A nanobody against a DUF503 domain-containing protein

The target is a DUF503 domain-containing protein from Proteinivoraceae, possibly just one domain of it: MKILYIELTIHIFECDNLKRKRNIANSMAAKLKNKFNVSVAQKHDKLLNSFILGLAMVSTEYKLLIKHKEIILNFLEQLEYPIEIVEIHSEII

The starting nanobody is: QVQLVESGGGLVQAGGSLRLSCAASESTFSTYNLGWFRQAPGPEREFVATIKSIGNIAYYRNSVKGRFTISRDNAKNTVYLQMNNMKPEDTAVYYCAAWRRPERDNARLKFYWGQGTQVTVSS

Computed backbone of the complex, before any changes:
């Protein structure tokens, strides 16, 4: 068994409202769970325009996890939110 | 490296229109997200409009929605900002930007910037 973990730092253009930040993060998490078989978690701090998104996927096949990492990242970039992925940390365990 | 050159700035009366252009010398231009940012006298460069490389999805600062339109022409390696119904508060240096998500772990997002073009809106 192999586990893909992806941690993303997400920035939002023109966001000065914690409620709007959380609404965007919740919507992104829901869309990820709808499209992919993933576990999703969020980490928020005091910043109004930034949050961390964590994702986990399990598979028996290493190559499938590598393929899904790119598919997931492309999916996030296609979402209709003014967000950018500022930093990516990933690991296959 | 991405080199960006803005053009089309100048002086315009309130209510008028300008079109900014930004040409890139980059063979993989179509893979970049593109945007326009501006800096008035003051501390920070602010977001105006962005257009994604995937899906050509555009986003606008709330104060310019309905007045400004961003577009891209990948064949000409050029991004445009059409600015209509301009207001004095639109006065700023406008910068073209290009970026794409980090391709490797440990890398941080990097923006490539043009030199800027002055836009002045007189009342």
């Amino acid at each position: 068994m192999k586990i893909l973990y992806i941690e993303l730092t997400i920035h939002i253009f023109e966001c000065d409202n914690l409620k709007r930040k959380r609404n965007i993060a919740n919507s992104m998490a829901a869309k990820l769970k709808n499209k992919f078989n993933v576990s999703v978690a969020q980490k928020h701090d005091k910043l109004l325009n930034s949050f961390i998104l964590g994702l986990a996927m399990v598979s028996t096949e290493y190559k499938l996890l590598i393929k899904h990492k790119e598919i997931i990242l492309n999916f996030l970039e296609q979402l209709e939110y003014p967000i950018e992925i500022v930093e990516i940390h990933s690991e296959i365990i | 490296q991405v080199q960006l050159v803005e053009s089309g700035g100048g002086l315009v009366q309130a209510g008028g229109s300008l079109r900014l252009s930004c040409a890139a010398s980059e063979s993989t231009f179509s893979t970049y997200n593109l945007g326009w940012f501006r800096q008035a006298p003051g501390p920070e460069r602010e977001f105006v409009a962005t257009i994604k490389s995937i899906g050509n999805i555009a986003y606008y600062r709330n104060s310019v929605k309905g007045r400004f339109t961003i577009s891209r022409d990948n064949a000409k390696n050029t991004v445009y900002l059409q600015m209509n119904n301009m207001k004095p508060e639109d006065t700023a240096v406008y910068y073209c930007a290009a970026w794409r998500r980090p391709e490797r772990d440990n890398a941080r997002l990097k923006f490539y910037w043009g030199q800027g073009t002055q836009v002045t809106v007189s009342s």

The site combines a helix face (target K69 to Q78), the following loop (L79 to P82), a strand (I83 to S90) and a separate loop carrying F13 and E14. It is rich in glutamates, with hydrophobic side chains between them. The binder's CDR3 lies along the strand and reaches the helix, CDR2 meets the end of the helix and the loop after it, and framework residues sit against F13 and E14. Numbering is sequential along each chain and follows no antibody scheme. All structures and binding effects here are computed, and none has been measured.

1. R101S in CDR3 is predicted to bind far more weakly than the start. The arginine forms salt bridges with target E70 and E77, hydrogen-bonds to N74 and lies against L73, E77 and I85. Serine has neither its reach nor its charge, though the resulting complex is too uncertain to show what happens instead. The start remains the current lead.

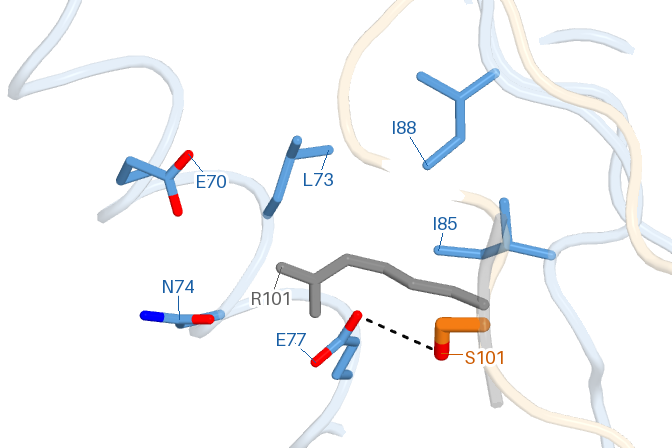
R101S near target E70, L73, N74 and E77, with the old side chain gray, the new one orange and target residues blue. These views use one predicted model apiece and draw its polar contacts as dashes; only those that persist from model to model count as bonds in the text.

2. K52R in CDR2 leaves predicted binding about the same. Lysine pairs with target E84 and hydrogen-bonds to the I83 backbone. Arginine keeps that backbone bond, adds one to E77 and moves its salt bridge to E77. This looks like an even trade between acidic partners, and lysine stays.

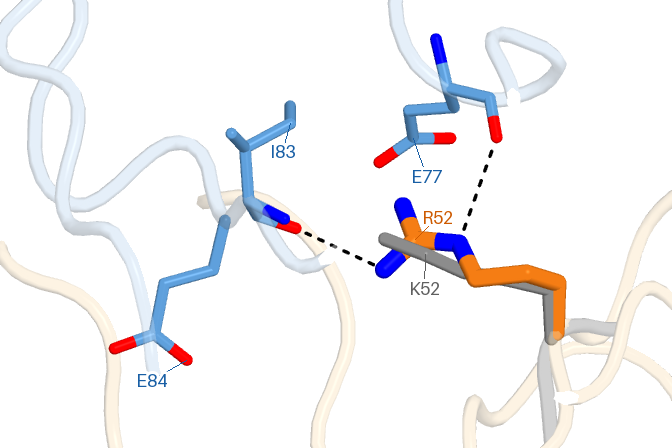
K52R with target E77, I83 and E84.

3. D105I in CDR3 is a poorer predicted binder. Aspartate pairs with target K69, rests against H89 and S90, and hydrogen-bonds to both the side chain and backbone of S90. Isoleucine can make none of those polar bonds and only grazes K69, I88 and S90, which probably explains the loss.

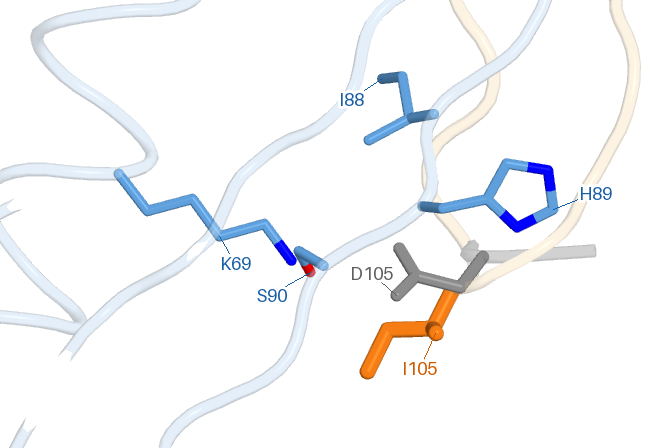
D105I with target K69, I88, H89 and S90.

4. R101Y is predicted to impair binding. Tyrosine offers bulk and a hydroxyl, but no positive charge to meet target E70 and E77. Its placement is unreliable, so that explanation rests on chemistry alone.

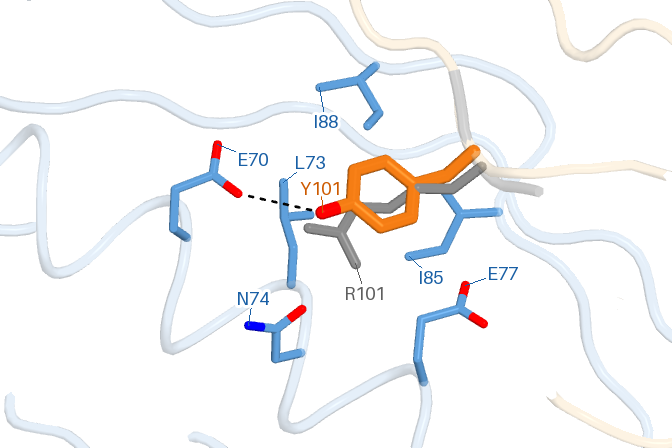
R101Y with target E70, L73, N74, E77 and I85.

5. W99K in CDR3 scores level with the current lead for predicted binding. Tryptophan lies against target F13 and E84 and hydrogen-bonds to E84, whereas lysine offers a salt bridge to E84. Binder K52 switches from E84 to E77, P102 gains contact with E77 and I85, and R101 loses E70 and L73. The gains and losses appear to cancel, and W99 stays.

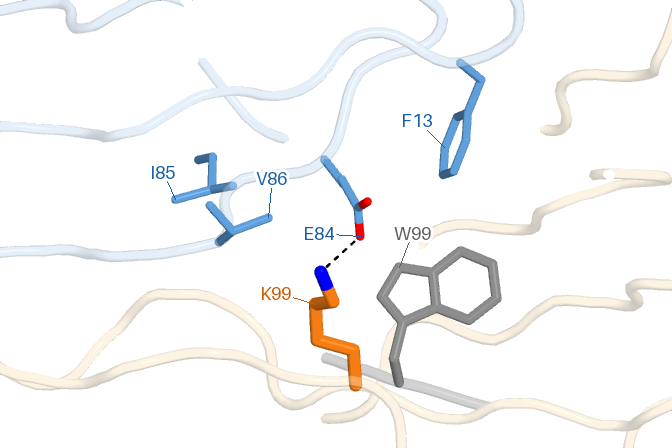
W99K with target F13, E84, I85 and V86.

6. With R101K, predicted binding is weaker. Lysine still lies against target L73 and E77, but the salt bridges, the N74 hydrogen bond and the I85 contact disappear. Charge alone is evidently insufficient: arginine's longer reach and broad guanidinium group probably let it engage several partners at once.

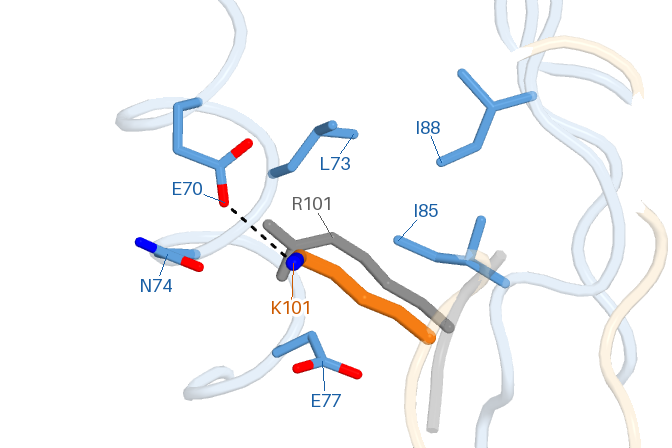
R101K with target E70, L73, N74, E77 and I85.

7. R108H in CDR3 makes little difference to predicted binding. The salt bridge to target E87 becomes a simple contact with that residue, suggesting that this charge pair contributes little. The current lead is unchanged.

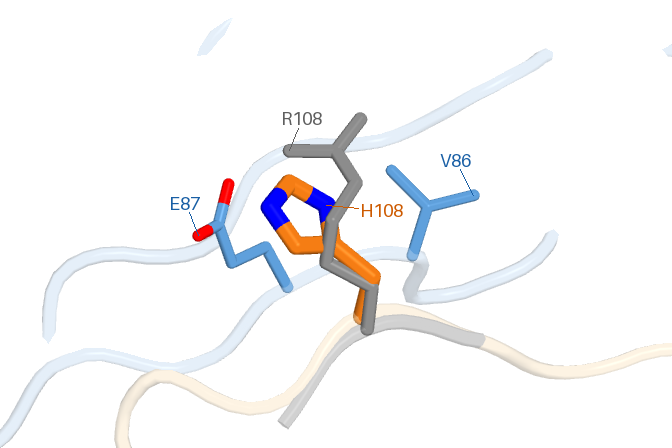
R108H with target V86 and E87.

8. Y59H in CDR2, together with R108Y, is predicted to bind about as well as the current lead. Like tyrosine, H59 rests on target E80, Y81 and P82 and hydrogen-bonds to the Y81 backbone, but it misses the E80 backbone. Binder I57 also loses touch with E80. Y108 contacts E87 without a salt bridge, again suggesting that charge is optional there. Neither change is kept.

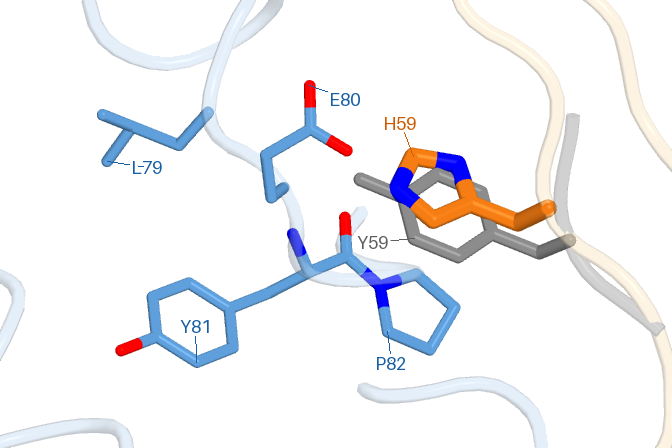
Y59H with target L79, E80, Y81 and P82.

9. T50I in CDR2 has no clear effect on predicted binding. Both side chains sit against target F13, and binder N106 picks up contact with H89. A greasier neighbour for F13 brings no evident benefit, so threonine stays.

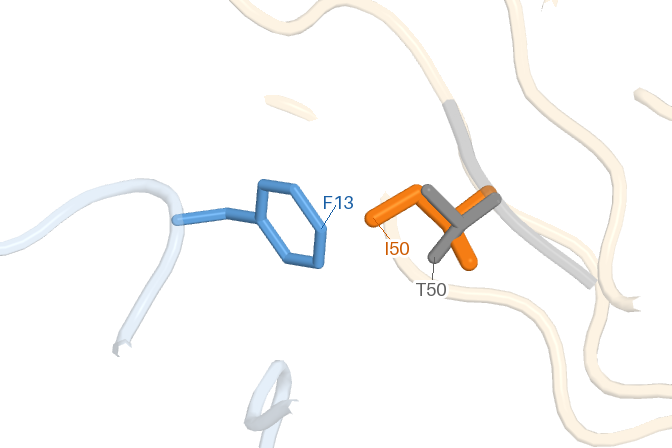
T50I beside target F13.

10. S53W in CDR2, combined with F111Y in CDR3, is predicted to bind more tightly. S53 has no steady contact, while tryptophan lies on target N74 and E77 and hydrogen-bonds to E77. F111 only brushes F13, while tyrosine contacts E84 and hydrogen-bonds to it. Binder K52 and W99 give up their bonds to E84, K52 trades the I83 backbone for that of E77, I54 gains E77 and R101 gains I88. Both new side chains pair a ring with a hydrogen-bond donor, which plausibly suits these glutamates, but their shares of the gain cannot be separated. This becomes the current lead.

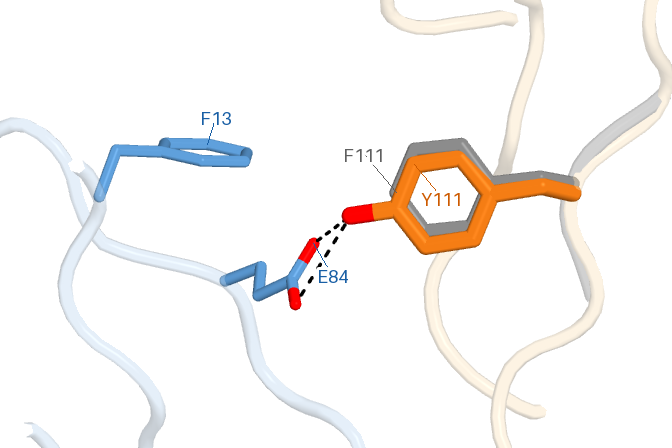
F111Y with target F13 and E84.

11. I57A in CDR2 plus W99F gives roughly unchanged predicted binding. Alanine keeps isoleucine's contact with target E80 but loses Q78. Phenylalanine keeps tryptophan's contact with F13 and adds E84. Nearby contacts shuffle, including loss of the hydrogen bond from binder W53 to E77. The smaller pair seems tolerated but is not carried forward.

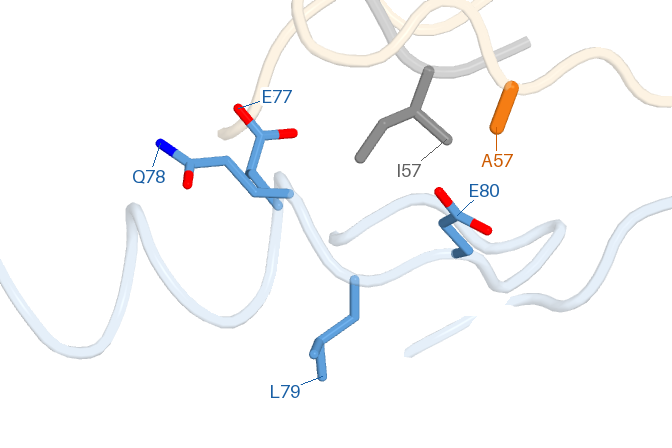
I57A with target E77, Q78, L79 and E80.

12. R101Y with D105Q makes a much poorer predicted binder. The pair removes the charges that meet target E70, E77 and K69, and no dependable binding arrangement emerges. R101Y is already unfavorable alone in the starting design, but the different background leaves the cost of D105Q uncertain.

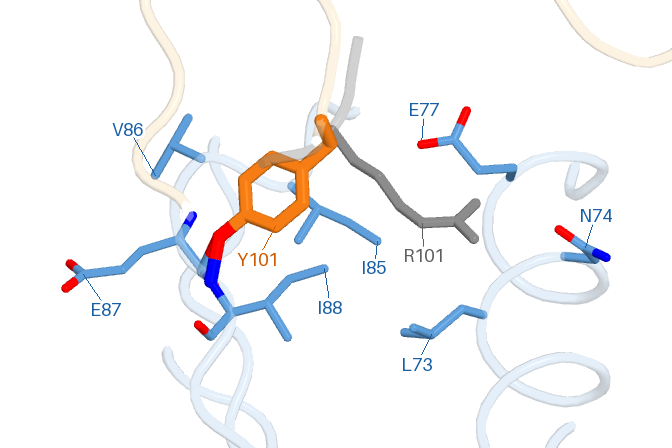
R101Y with target L73, N74, E77, I85 and I88.

13. E103S and Y111Q, both in CDR3, together score below the current lead for predicted binding. Position 103 has no steady target contact before or after. Q111 still hydrogen-bonds to target E84 but lacks the ring's packing against it. Binder D105 loses H89, while N106 gains it. The missing ring is a plausible cause, though an indirect effect of E103S cannot be excluded.

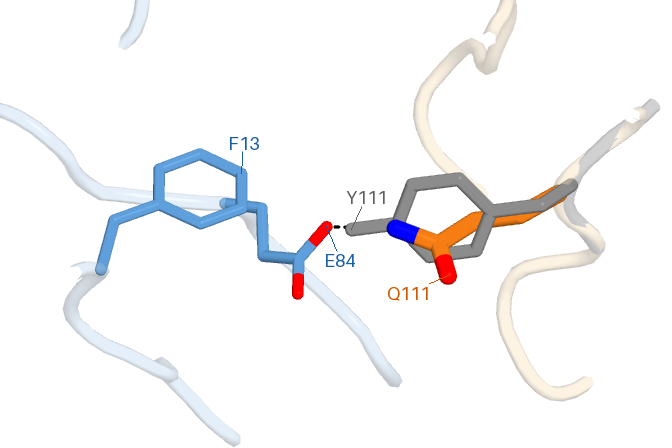
Y111Q with target F13 and E84.

14. I57W is predicted to improve binding. Isoleucine touches target Q78 and E80, whereas tryptophan spreads over E80, Y81 and P82. A broad ring probably covers this loop better than a small aliphatic side chain does. Elsewhere, binder Y59 gains contact with F13 as F37 loses it, R101 settles against E77, and N106 hydrogen-bonds to H89. W57 joins W53 and Y111 in the current lead.

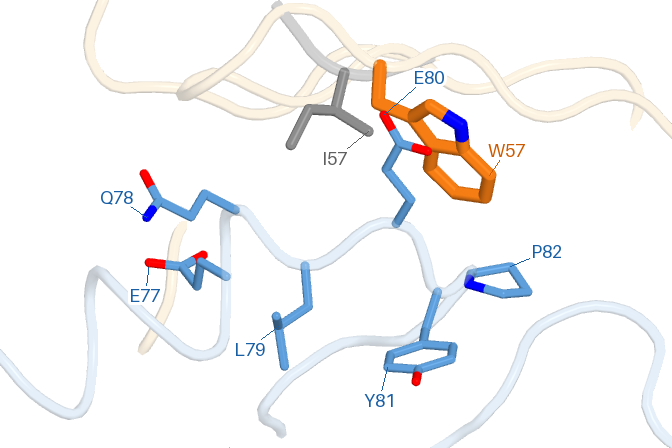
I57W with target Q78, E80, Y81 and P82.

15. Predicted binding is weaker with R101M. Methionine preserves the packing on target L73, E77, I85 and I88, but loses the salt bridges to E70 and E77 and the hydrogen bond to N74. Binder W53 and I54 also lose packing on the helix. Filling the space is apparently not enough without arginine's polar tip.

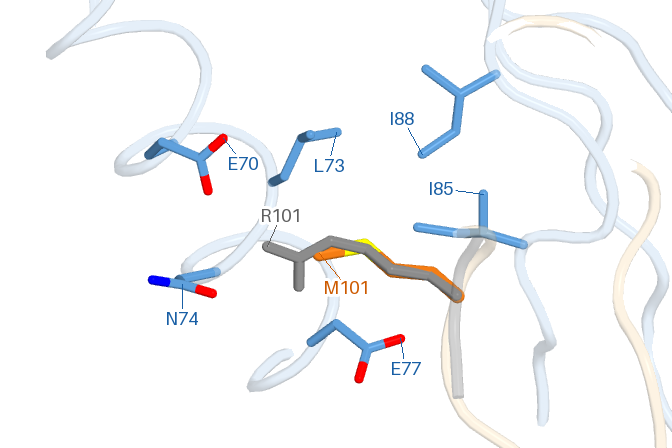
R101M with target E70, L73, N74, E77, I85 and I88.

16. Y59H paired with P102N in CDR3 is predicted to bind more weakly. In the current lead, Y59 touches target F13 and P82 and hydrogen-bonds to R20; histidine retains only P82. Asparagine loses proline's contact with V86 and may loosen the loop. Binder W53 slips off N74 and E77, and R101 off I85. Y59H is tolerated in round 8, but Y59 has different partners there, so either change could be responsible.

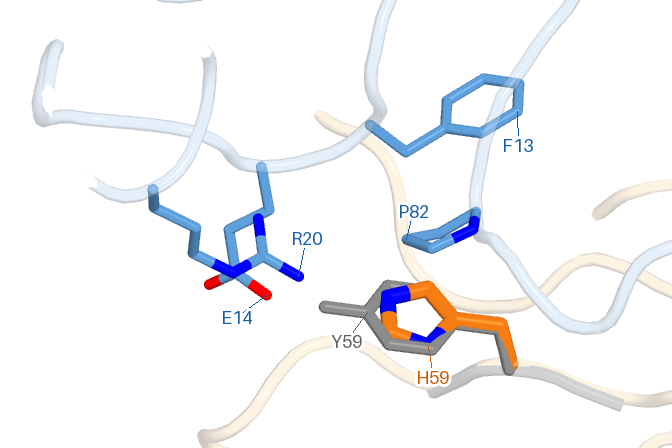
Y59H with target F13, E14, R20 and P82.

17. A107Y in CDR3 with Y111F is a poorer predicted binder. Position 107 only skims target V86, E87 and I88 with either side chain. F111 rests on F13, giving up tyrosine's hydrogen bond and packing with E84. Binder W53 also loses N74, and R101 loses I88. The result fits a useful role for the Y111 hydroxyl, although A107Y may contribute.

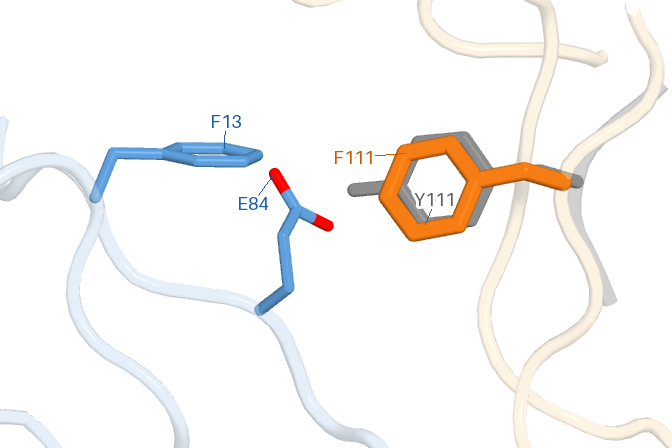
Y111F with target F13 and E84.

The best design is the one from round 14, carrying S53W, I57W and F111Y. It is predicted to bind far more tightly than the start, with moderate confidence in the modelled interface: QVQLVESGGGLVQAGGSLRLSCAASESTFSTYNLGWFRQAPGPEREFVATIKWIGNWAYYRNSVKGRFTISRDNAKNTVYLQMNNMKPEDTAVYYCAAWRRPERDNARLKYYWGQGTQVTVSS

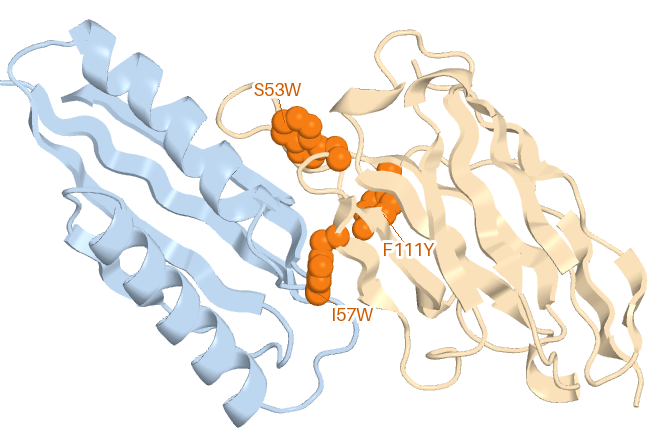
The final complex, with the target pale blue, the binder pale orange and the side chains that differ from the start as orange spheres.

For this target, the predictions favor charged anchors surrounded by aromatic cover. The clearest preference is arginine at binder 101, bridging target E70 and E77 while lying on L73, I85 and I88. Serine, tyrosine, lysine and methionine all fall short. At 105 they favor aspartate facing K69 and S90, so avoid a hydrophobic replacement.

Tryptophan at 57, over target E80 to P82, is the one gain traced to a single change. W53 on N74 and E77 and Y111 on E84 are favored as a pair, both offering a ring and a donor. Keeping Y111, Y59 and P102 is prudent, though the evidence comes from combined changes. Binder N106 and L109 make backbone hydrogen bonds to the target strand, a pairing worth preserving but not directly tested. Positions 50, 52, 99 and 108 accept the substitutions tried without a predicted gain, so an added salt bridge or a greasier side chain should not be assumed to help.